What a nanobody needs to bind a CopG family protein

The target is a ribbon-helix-helix protein of the CopG family, from Bacillota: MKDIRIAVRVTAKEKEKIQSKARTCGLSTTEYVKQRALGYEPRSIPPDTLFLCFEKLGELADKASSPELDKEIGDVLKAITATFLLPGKG

The starting nanobody, numbered sequentially along its chain: QVQLQESGGGLEQPGGSLRLSCATSGVLRGVLVMGWYRQAPGKQRELVATFINGKFIDYADFVEGRFTISRDNAKNTVYLQMNGLRPEDTAVYYCHAATLNPPRNALVDYWGQGTQVTVSS

All structures and binding effects here are computational predictions, and none has been measured.

1. Problem: L32I changes CDR1, while A98N and L107F change CDR3. The binder's Leu32 rests on the target's Phe51, Phe54 and Leu85, its Ala98 grazes Leu85, and its Leu107 lies against Arg43. Does binding get better or worse? Solution: Most likely neither, so the starting design remains the parent. Phe107 spreads over target residues including Ile45, Pro46 and Phe51, and Asn98 hydrogen-bonds to the target's Leu85 backbone. Ile32 no longer reaches Leu85, so gains and losses may cancel.

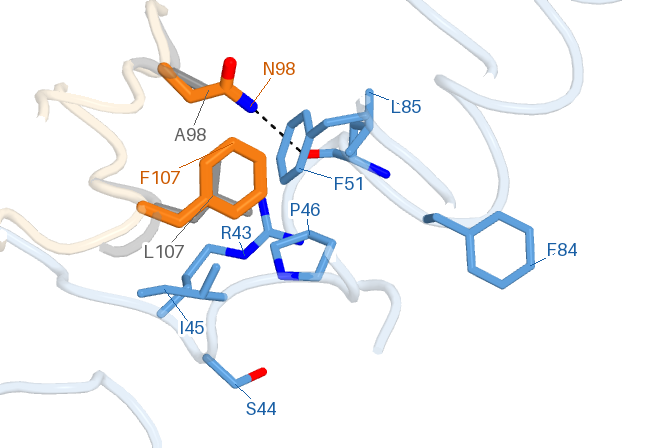
L107F and A98N near target Arg43, Phe51 and Leu85, with old side chains gray, new ones orange and target residues blue. Dashes in these pictures mark polar contacts in a single prediction; some don't hold up in repeat predictions, and the text doesn't count them.

2. Problem: N53G and F56Q alter CDR2, and L100F alters CDR3. Asn53 touches the target's Phe54, Phe56 covers its Ala61, Ile73, Gly74 and Leu77, and Leu100 meets its Phe51. Would these mutations hurt binding? Solution: Yes, they are predicted to, and the parent stays. The modelled complex is too uncertain to read. Putting polar glutamine on a largely nonpolar patch is a plausible cause, but it is not tested alone.

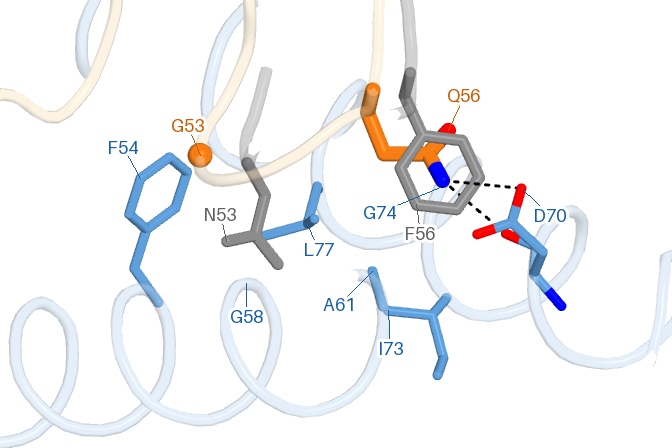
F56Q and N53G beside target Phe54, Ala61, Ile73 and Leu77.

3. Problem: The next design carries G30N and V33L in CDR1, plus N101D in CDR3. Of the old residues, only Val33 has steady contacts, with the target's Thr81 and Leu86. What happens to binding? Solution: It likely stays put, and so does the parent. With no reliable picture of the complex, contacts cannot explain this result.

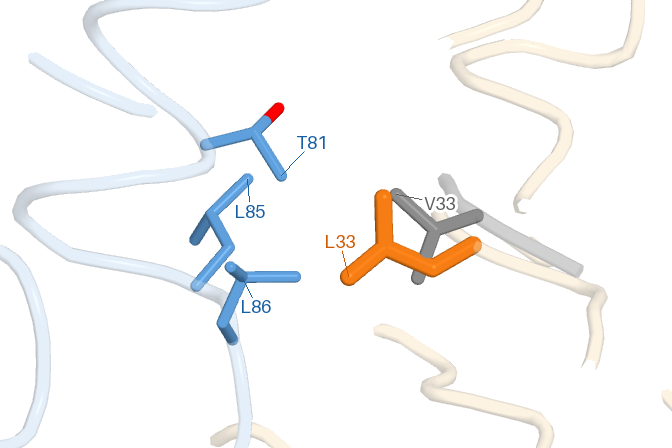
V33L next to target Thr81, Leu85 and Leu86.

4. Problem: Suppose we combine G30N, A98N and L107F. Gly30 has no steady partner, Ala98 skims the target's Leu85, and Leu107 contacts its Arg43. Does this design bind better or worse than the parent? Solution: Better, by prediction, and all three mutations carry forward in the new parent. Asn30 reaches target Phe51, while Asn98 makes only light contact. Phe107 settles against target Thr24, Pro47, Leu50 and Leu85, and its backbone hydrogen-bonds to Ser20. The ring probably suits this mostly nonpolar surface. Design 1 shares both CDR3 mutations without a gain, so the accompanying CDR1 residues seem to matter.

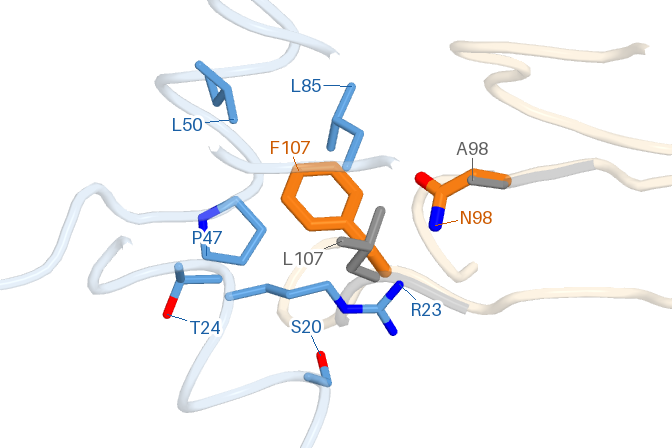
L107F and A98N among target Ser20, Thr24, Pro47, Leu50 and Leu85.

5. Problem: I52L changes a CDR2 residue that lies on the target's Phe54, Leu77, Lys78 and Thr81. In CDR3, R104V replaces a residue with no steady contact, and N105S one that brushes target Pro47. What is the consequence for binding? Solution: Essentially none is predicted, and the parent is kept. Leu52 loses target Phe54, Ser105 hydrogen-bonds to target Asp48, and Val104 finds no partner. This may be an even trade.

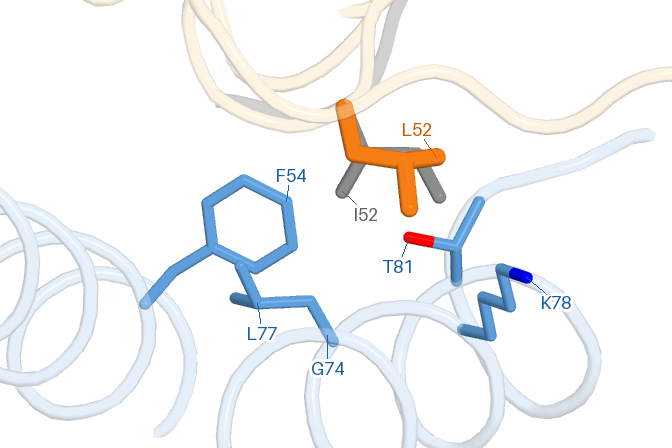
I52L facing target Phe54, Leu77, Lys78 and Thr81.

6. Problem: N98E, A106S and F107V all fall in CDR3. Asn98 lightly touches the target's Arg23 and Leu85, Ala106 its Ser20 and Pro47, and Phe107 sits on the patch around its Leu50. Does binding get worse or better? Solution: Worse, most likely, so we keep the parent. The binder's placement is uncertain. Valine may be too small to cover the patch, though the new charge at position 98 could also contribute.

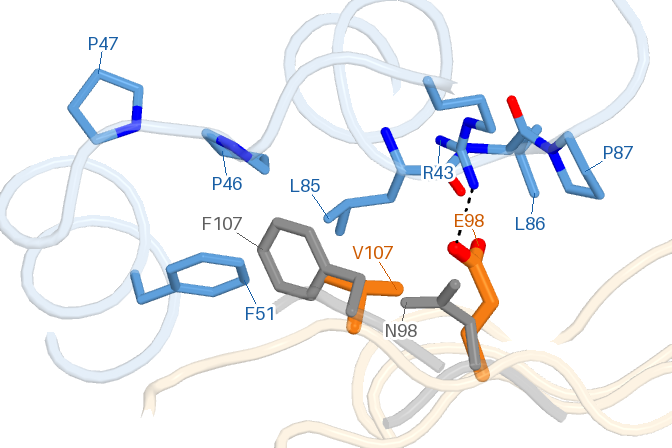
F107V and N98E near target Pro47, Phe51, Leu85 and Pro87.

7. Problem: L100Y swaps a CDR3 leucine that contacts the target's Pro47, Asp48 and Phe51. Would it hurt how the binder sticks? Solution: No, it should help, and Tyr100 joins the parent. The tyrosine touches the same target residues, so the contacts alone do not explain the gain. Its flat ring may fit proline and phenylalanine more closely, with a hydroxyl that tolerates the polar surroundings.

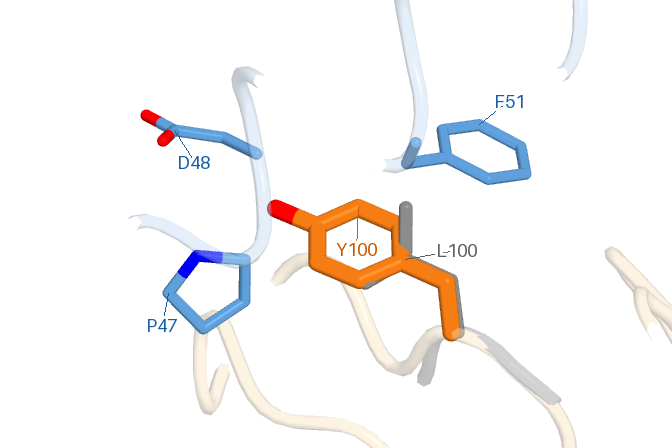
L100Y against target Pro47, Asp48 and Phe51.

8. Problem: N30Y and V33L arrive with T50D in CDR2. Asn30 touches the target's Phe51, Val33 its Thr81 and Leu85, and Thr50 nothing consistently. What happens to binding? Solution: It is expected to hold steady, and the parent stands. Tyr30 and Leu33 keep their predecessors' partners, while Asp50 only skims target Thr81 and Leu86. The extra bulk apparently finds little new to grip.

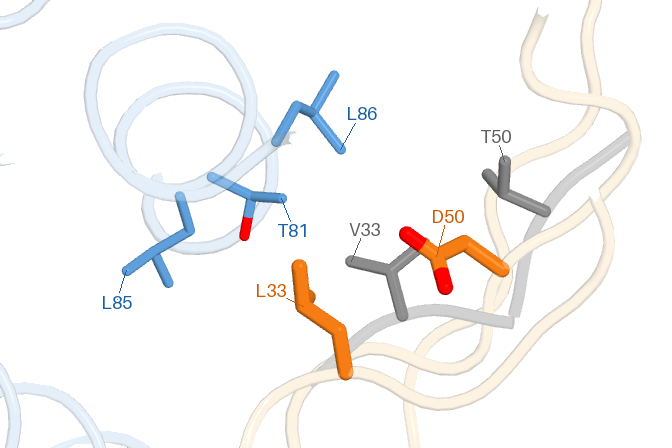
V33L and T50D beside target Thr81, Leu85 and Leu86.

9. Problem: Consider V33L, A106E and F107Y. Val33 rests on the target's Thr81 and Leu85, Ala106 grazes its Pro47, and Phe107 covers its Pro47, Leu50 and Leu85. Is this design better or worse than the parent? Solution: Neither, according to the prediction, so nothing carries forward. All three positions keep their contacts, and Tyr107 adds hydrogen bonds to the target backbone at Pro47 and Phe51. Such bonds may merely repay the cost of taking a hydroxyl out of water.

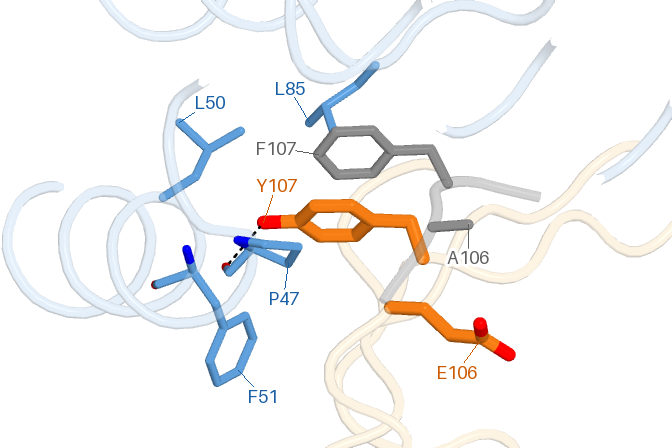
F107Y and A106E near target Pro47, Leu50, Phe51 and Leu85.

10. Problem: N30E, F56Y and N105D span the three CDRs. Asn30 meets the target's Phe51, and Phe56 its Ala61, Asp70, Ile73, Gly74 and Leu77. Asn105 touches target Pro47 and Asp48, hydrogen-bonding to the latter's backbone. What follows for binding? Solution: It is predicted to weaken, and the parent remains. Glu30 sits close to the target's like-charged Glu55, and Asp105 loses its hold. Tyr56 hydrogen-bonds to target Asp70 but leaves Ile73. Repulsion between acidic side chains is a reasonable suspect.

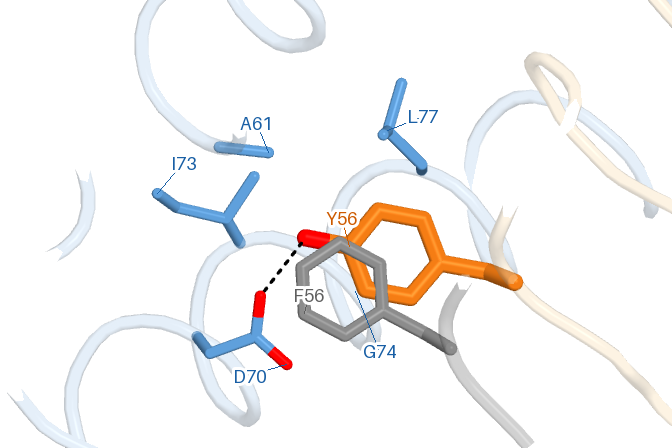
F56Y with target Ala61, Asp70, Ile73, Gly74 and Leu77.

11. Problem: N105I replaces that same asparagine, with its contacts to the target's Pro47 and Asp48. Does binding get better or worse? Solution: Most likely worse, and Asn105 stays. Ile105 still touches Asp48 but loses Pro47 and the hydrogen bond. The position seems to want a side chain that can donate a hydrogen bond, as asparagine and serine can and isoleucine and charged aspartate cannot.

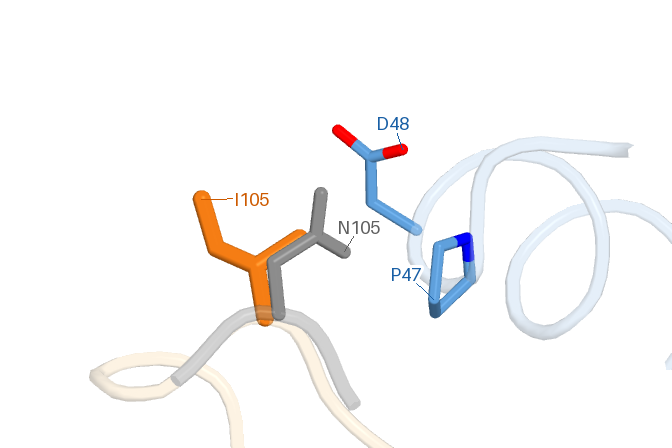
N105I beside target Pro47 and Asp48.

12. Problem: This design has N30W, F56L and, in CDR3, P103Y. Asn30 contacts the target's Phe51, Phe56 spans the helix face from its Ala61 to Leu77, and Pro103 has no steady partner. Would the mutations hurt? Solution: Yes, the prediction says so, and we keep the parent. Trp30 and Tyr103 gain no partners. Leu56 picks up target Lys78 but gives up Ala61, Asp70 and Ile73, suggesting that leucine lacks the ring's reach.

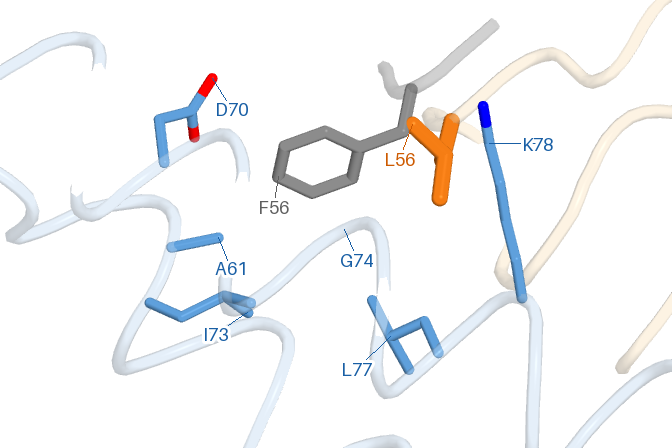
F56L near target Ala61, Ile73, Leu77 and Lys78.

13. Problem: H96L changes a CDR3 histidine resting on the target's Pro87. What happens to binding? Solution: Probably little, and His96 is retained. Leucine rests on the same proline, so this contact does not appear to depend on histidine's polar ring.

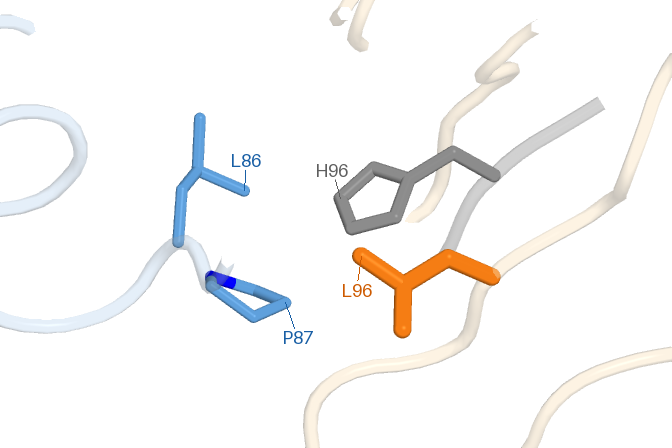
H96L next to target Leu86 and Pro87.

14. Problem: N53L replaces an asparagine lying against the target's Phe54 and Leu77. Is the design better or worse than the parent? Solution: It is predicted to bind about the same, so the parent stands. Leu53 keeps both partners, while nearby binder Lys55 switches its salt bridge from target Asp62 to Asp70. A closer chemical match to nonpolar neighbors apparently is not enough here.

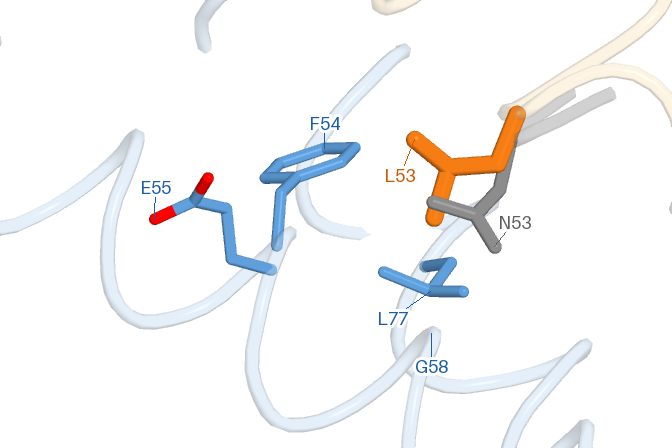
N53L beside target Phe54, Glu55, Gly58 and Leu77.

15. Problem: F107E puts glutamate where the binder's ring meets the target's Pro47, Leu50 and Leu85. What does that mean for binding? Solution: Predicted binding becomes far weaker, and Phe107 stays. No dependable complex emerges. The mutation probably both removes nonpolar packing and forces a charge against residues that cannot compensate it.

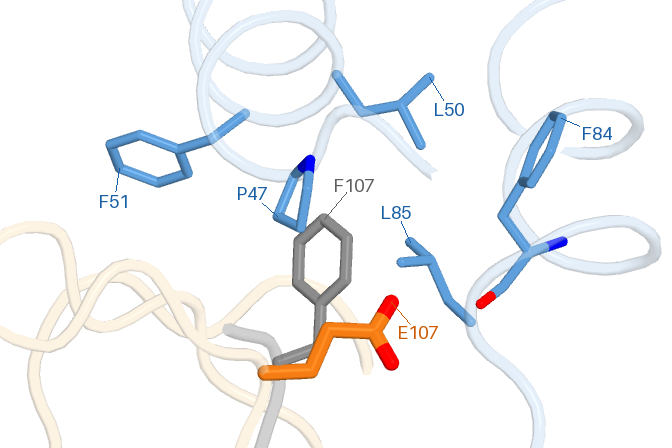
F107E, laid onto the parent's pose, near target Pro47, Leu50, Phe51 and Leu85.

16. Problem: A106P changes an alanine that only brushes the target's Pro47. Does binding get worse or better? Solution: Worse, most likely, and the parent is unchanged. Pro106 grazes target Asp48, but binder Asn105 loses its hydrogen bond there and binder Tyr100 slips off Pro47. Proline restricts the backbone, which may pull these neighbors out of position.

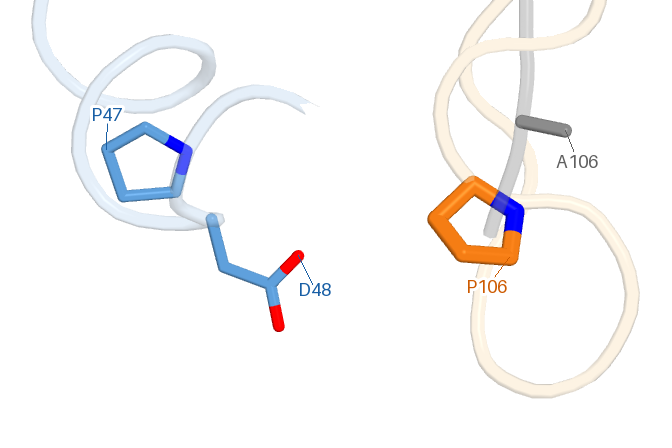
A106P near target Pro47 and Asp48.

17. Problem: N30Q comes with F56Y and F107Y. Asn30 touches the target's Phe51, Phe56 the patch around its Ile73, and Phe107 the patch around its Leu50. Would this hurt binding? Solution: Yes, it is expected to, so the parent stays. All three keep their partners, and the tyrosines add hydrogen bonds, to target Asp70 from position 56 and to the target backbone from 107. However, binder Asn105 loses its bond to Asp48. Tyr56 appears in both this design and design 10, which raises suspicion without isolating a cause.

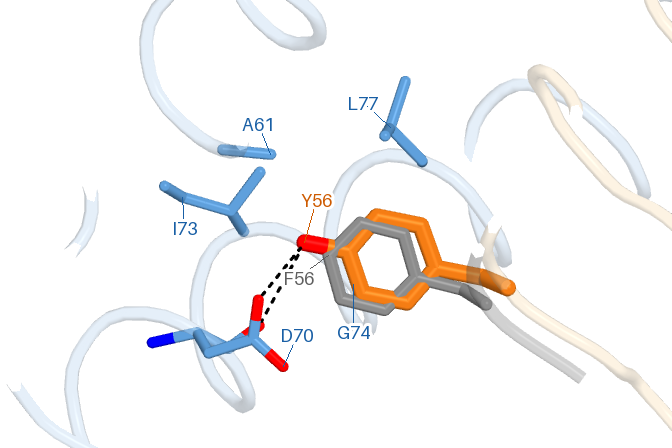
F56Y among target Ala61, Asp70, Ile73, Gly74 and Leu77.

18. Problem: Take V33L, N53L and A106I together. Val33 contacts the target's Thr81 and Leu85, Asn53 its Phe54 and Leu77, and Ala106 skims its Pro47. What happens to binding? Solution: It likely goes up a lot, and all three mutations enter the parent. Both leucines keep the existing contacts, while Ile106 reaches a new partner, the target's Tyr40. Isoleucine against an aromatic ring is an appealing explanation, since N53L alone and earlier designs with V33L change little. Still, A106I is never tested alone, and the three may cooperate.

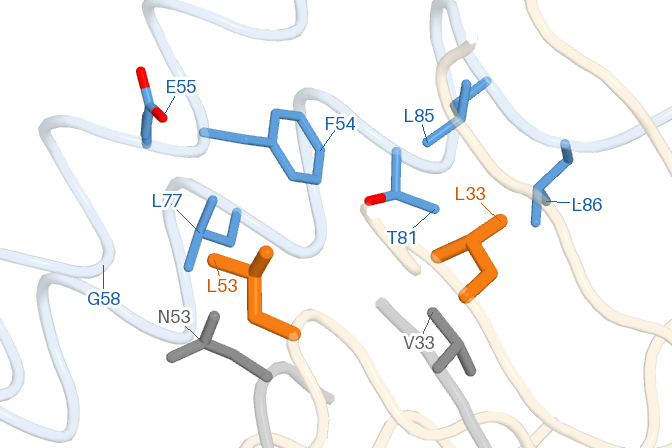
N53L and V33L beside target Phe54, Leu77, Thr81 and Leu85.

19. Problem: Y100W, I106L and F107Y rework CDR3. Tyr100 touches the target's Pro47, Asp48 and Phe51, Ile106 its Tyr40, and Phe107 its Arg43, Pro47, Leu50 and Leu85. Does this design bind better or worse than the parent? Solution: Far worse, by prediction, and the parent is kept. Trp100 leaves target Pro47 and Asp48, Leu106 moves to Leu27, and Tyr107 abandons Pro47 and Leu50 despite forming new hydrogen bonds. In CDR1, Asn30 and Leu32 also lose contacts. The changed shapes seem to shift the binder away from its earlier fit.

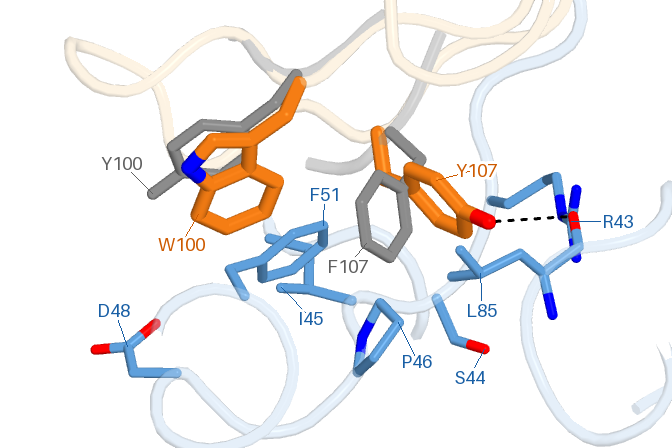
F107Y and Y100W near target Arg43, Ile45, Phe51 and Leu85.

The best design overall is design 18, which carries G30N, V33L, N53L, A98N, L100Y, A106I and L107F. It is predicted to bind far better than the start, with a confidently modelled interface: QVQLQESGGGLEQPGGSLRLSCATSGVLRNVLLMGWYRQAPGKQRELVATFILGKFIDYADFVEGRFTISRDNAKNTVYLQMNGLRPEDTAVYYCHANTYNPPRNIFVDYWGQGTQVTVSS

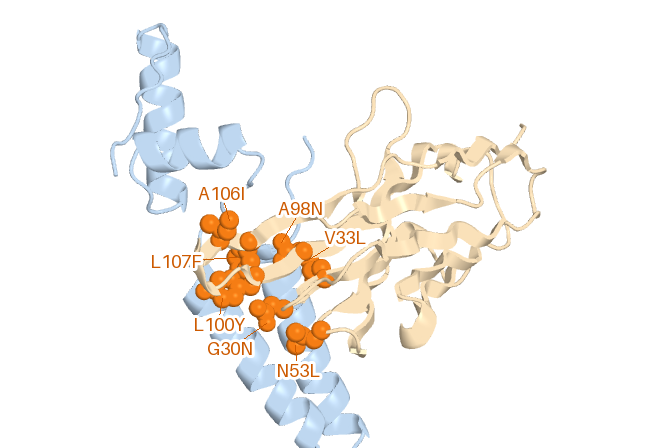
The final complex, with the target pale blue, the binder pale orange and side chains that differ from the start as orange spheres.

For this target, the predictions favor broad nonpolar coverage with well-placed rings. CDR3 does best with Phe107 on the target's Pro47, Leu50 and Leu85, Tyr100 on its Pro47 and Phe51, and Ile106 on its Tyr40. A small hydrogen-bond donor at binder position 105 suits target Asp48.

In CDR1 and CDR2, the favored design has aliphatic side chains at 32, 33, 52 and 53, covering the target surface formed by Phe51, Phe54, Leu77, Thr81 and Leu85. Binder Phe56 lies over target Ile73 and Gly74, and every design replacing it fares worse, though always with other mutations present. Binder Lys55 and Asp109 form salt bridges to target Asp70 and Arg43, while Tyr37, His96 and Trp111 surround target Pro87.

The predictions most clearly disfavor glutamate at 107, followed by isoleucine at 105 and proline at 106. With less certainty, they argue against shrinking the rings at 56 and 107, placing acids near the target's Asp48 or Glu55, and changing 100, 106 and 107 together. Turning either phenylalanine into tyrosine adds hydrogen bonds, but no design that does so improves predicted binding.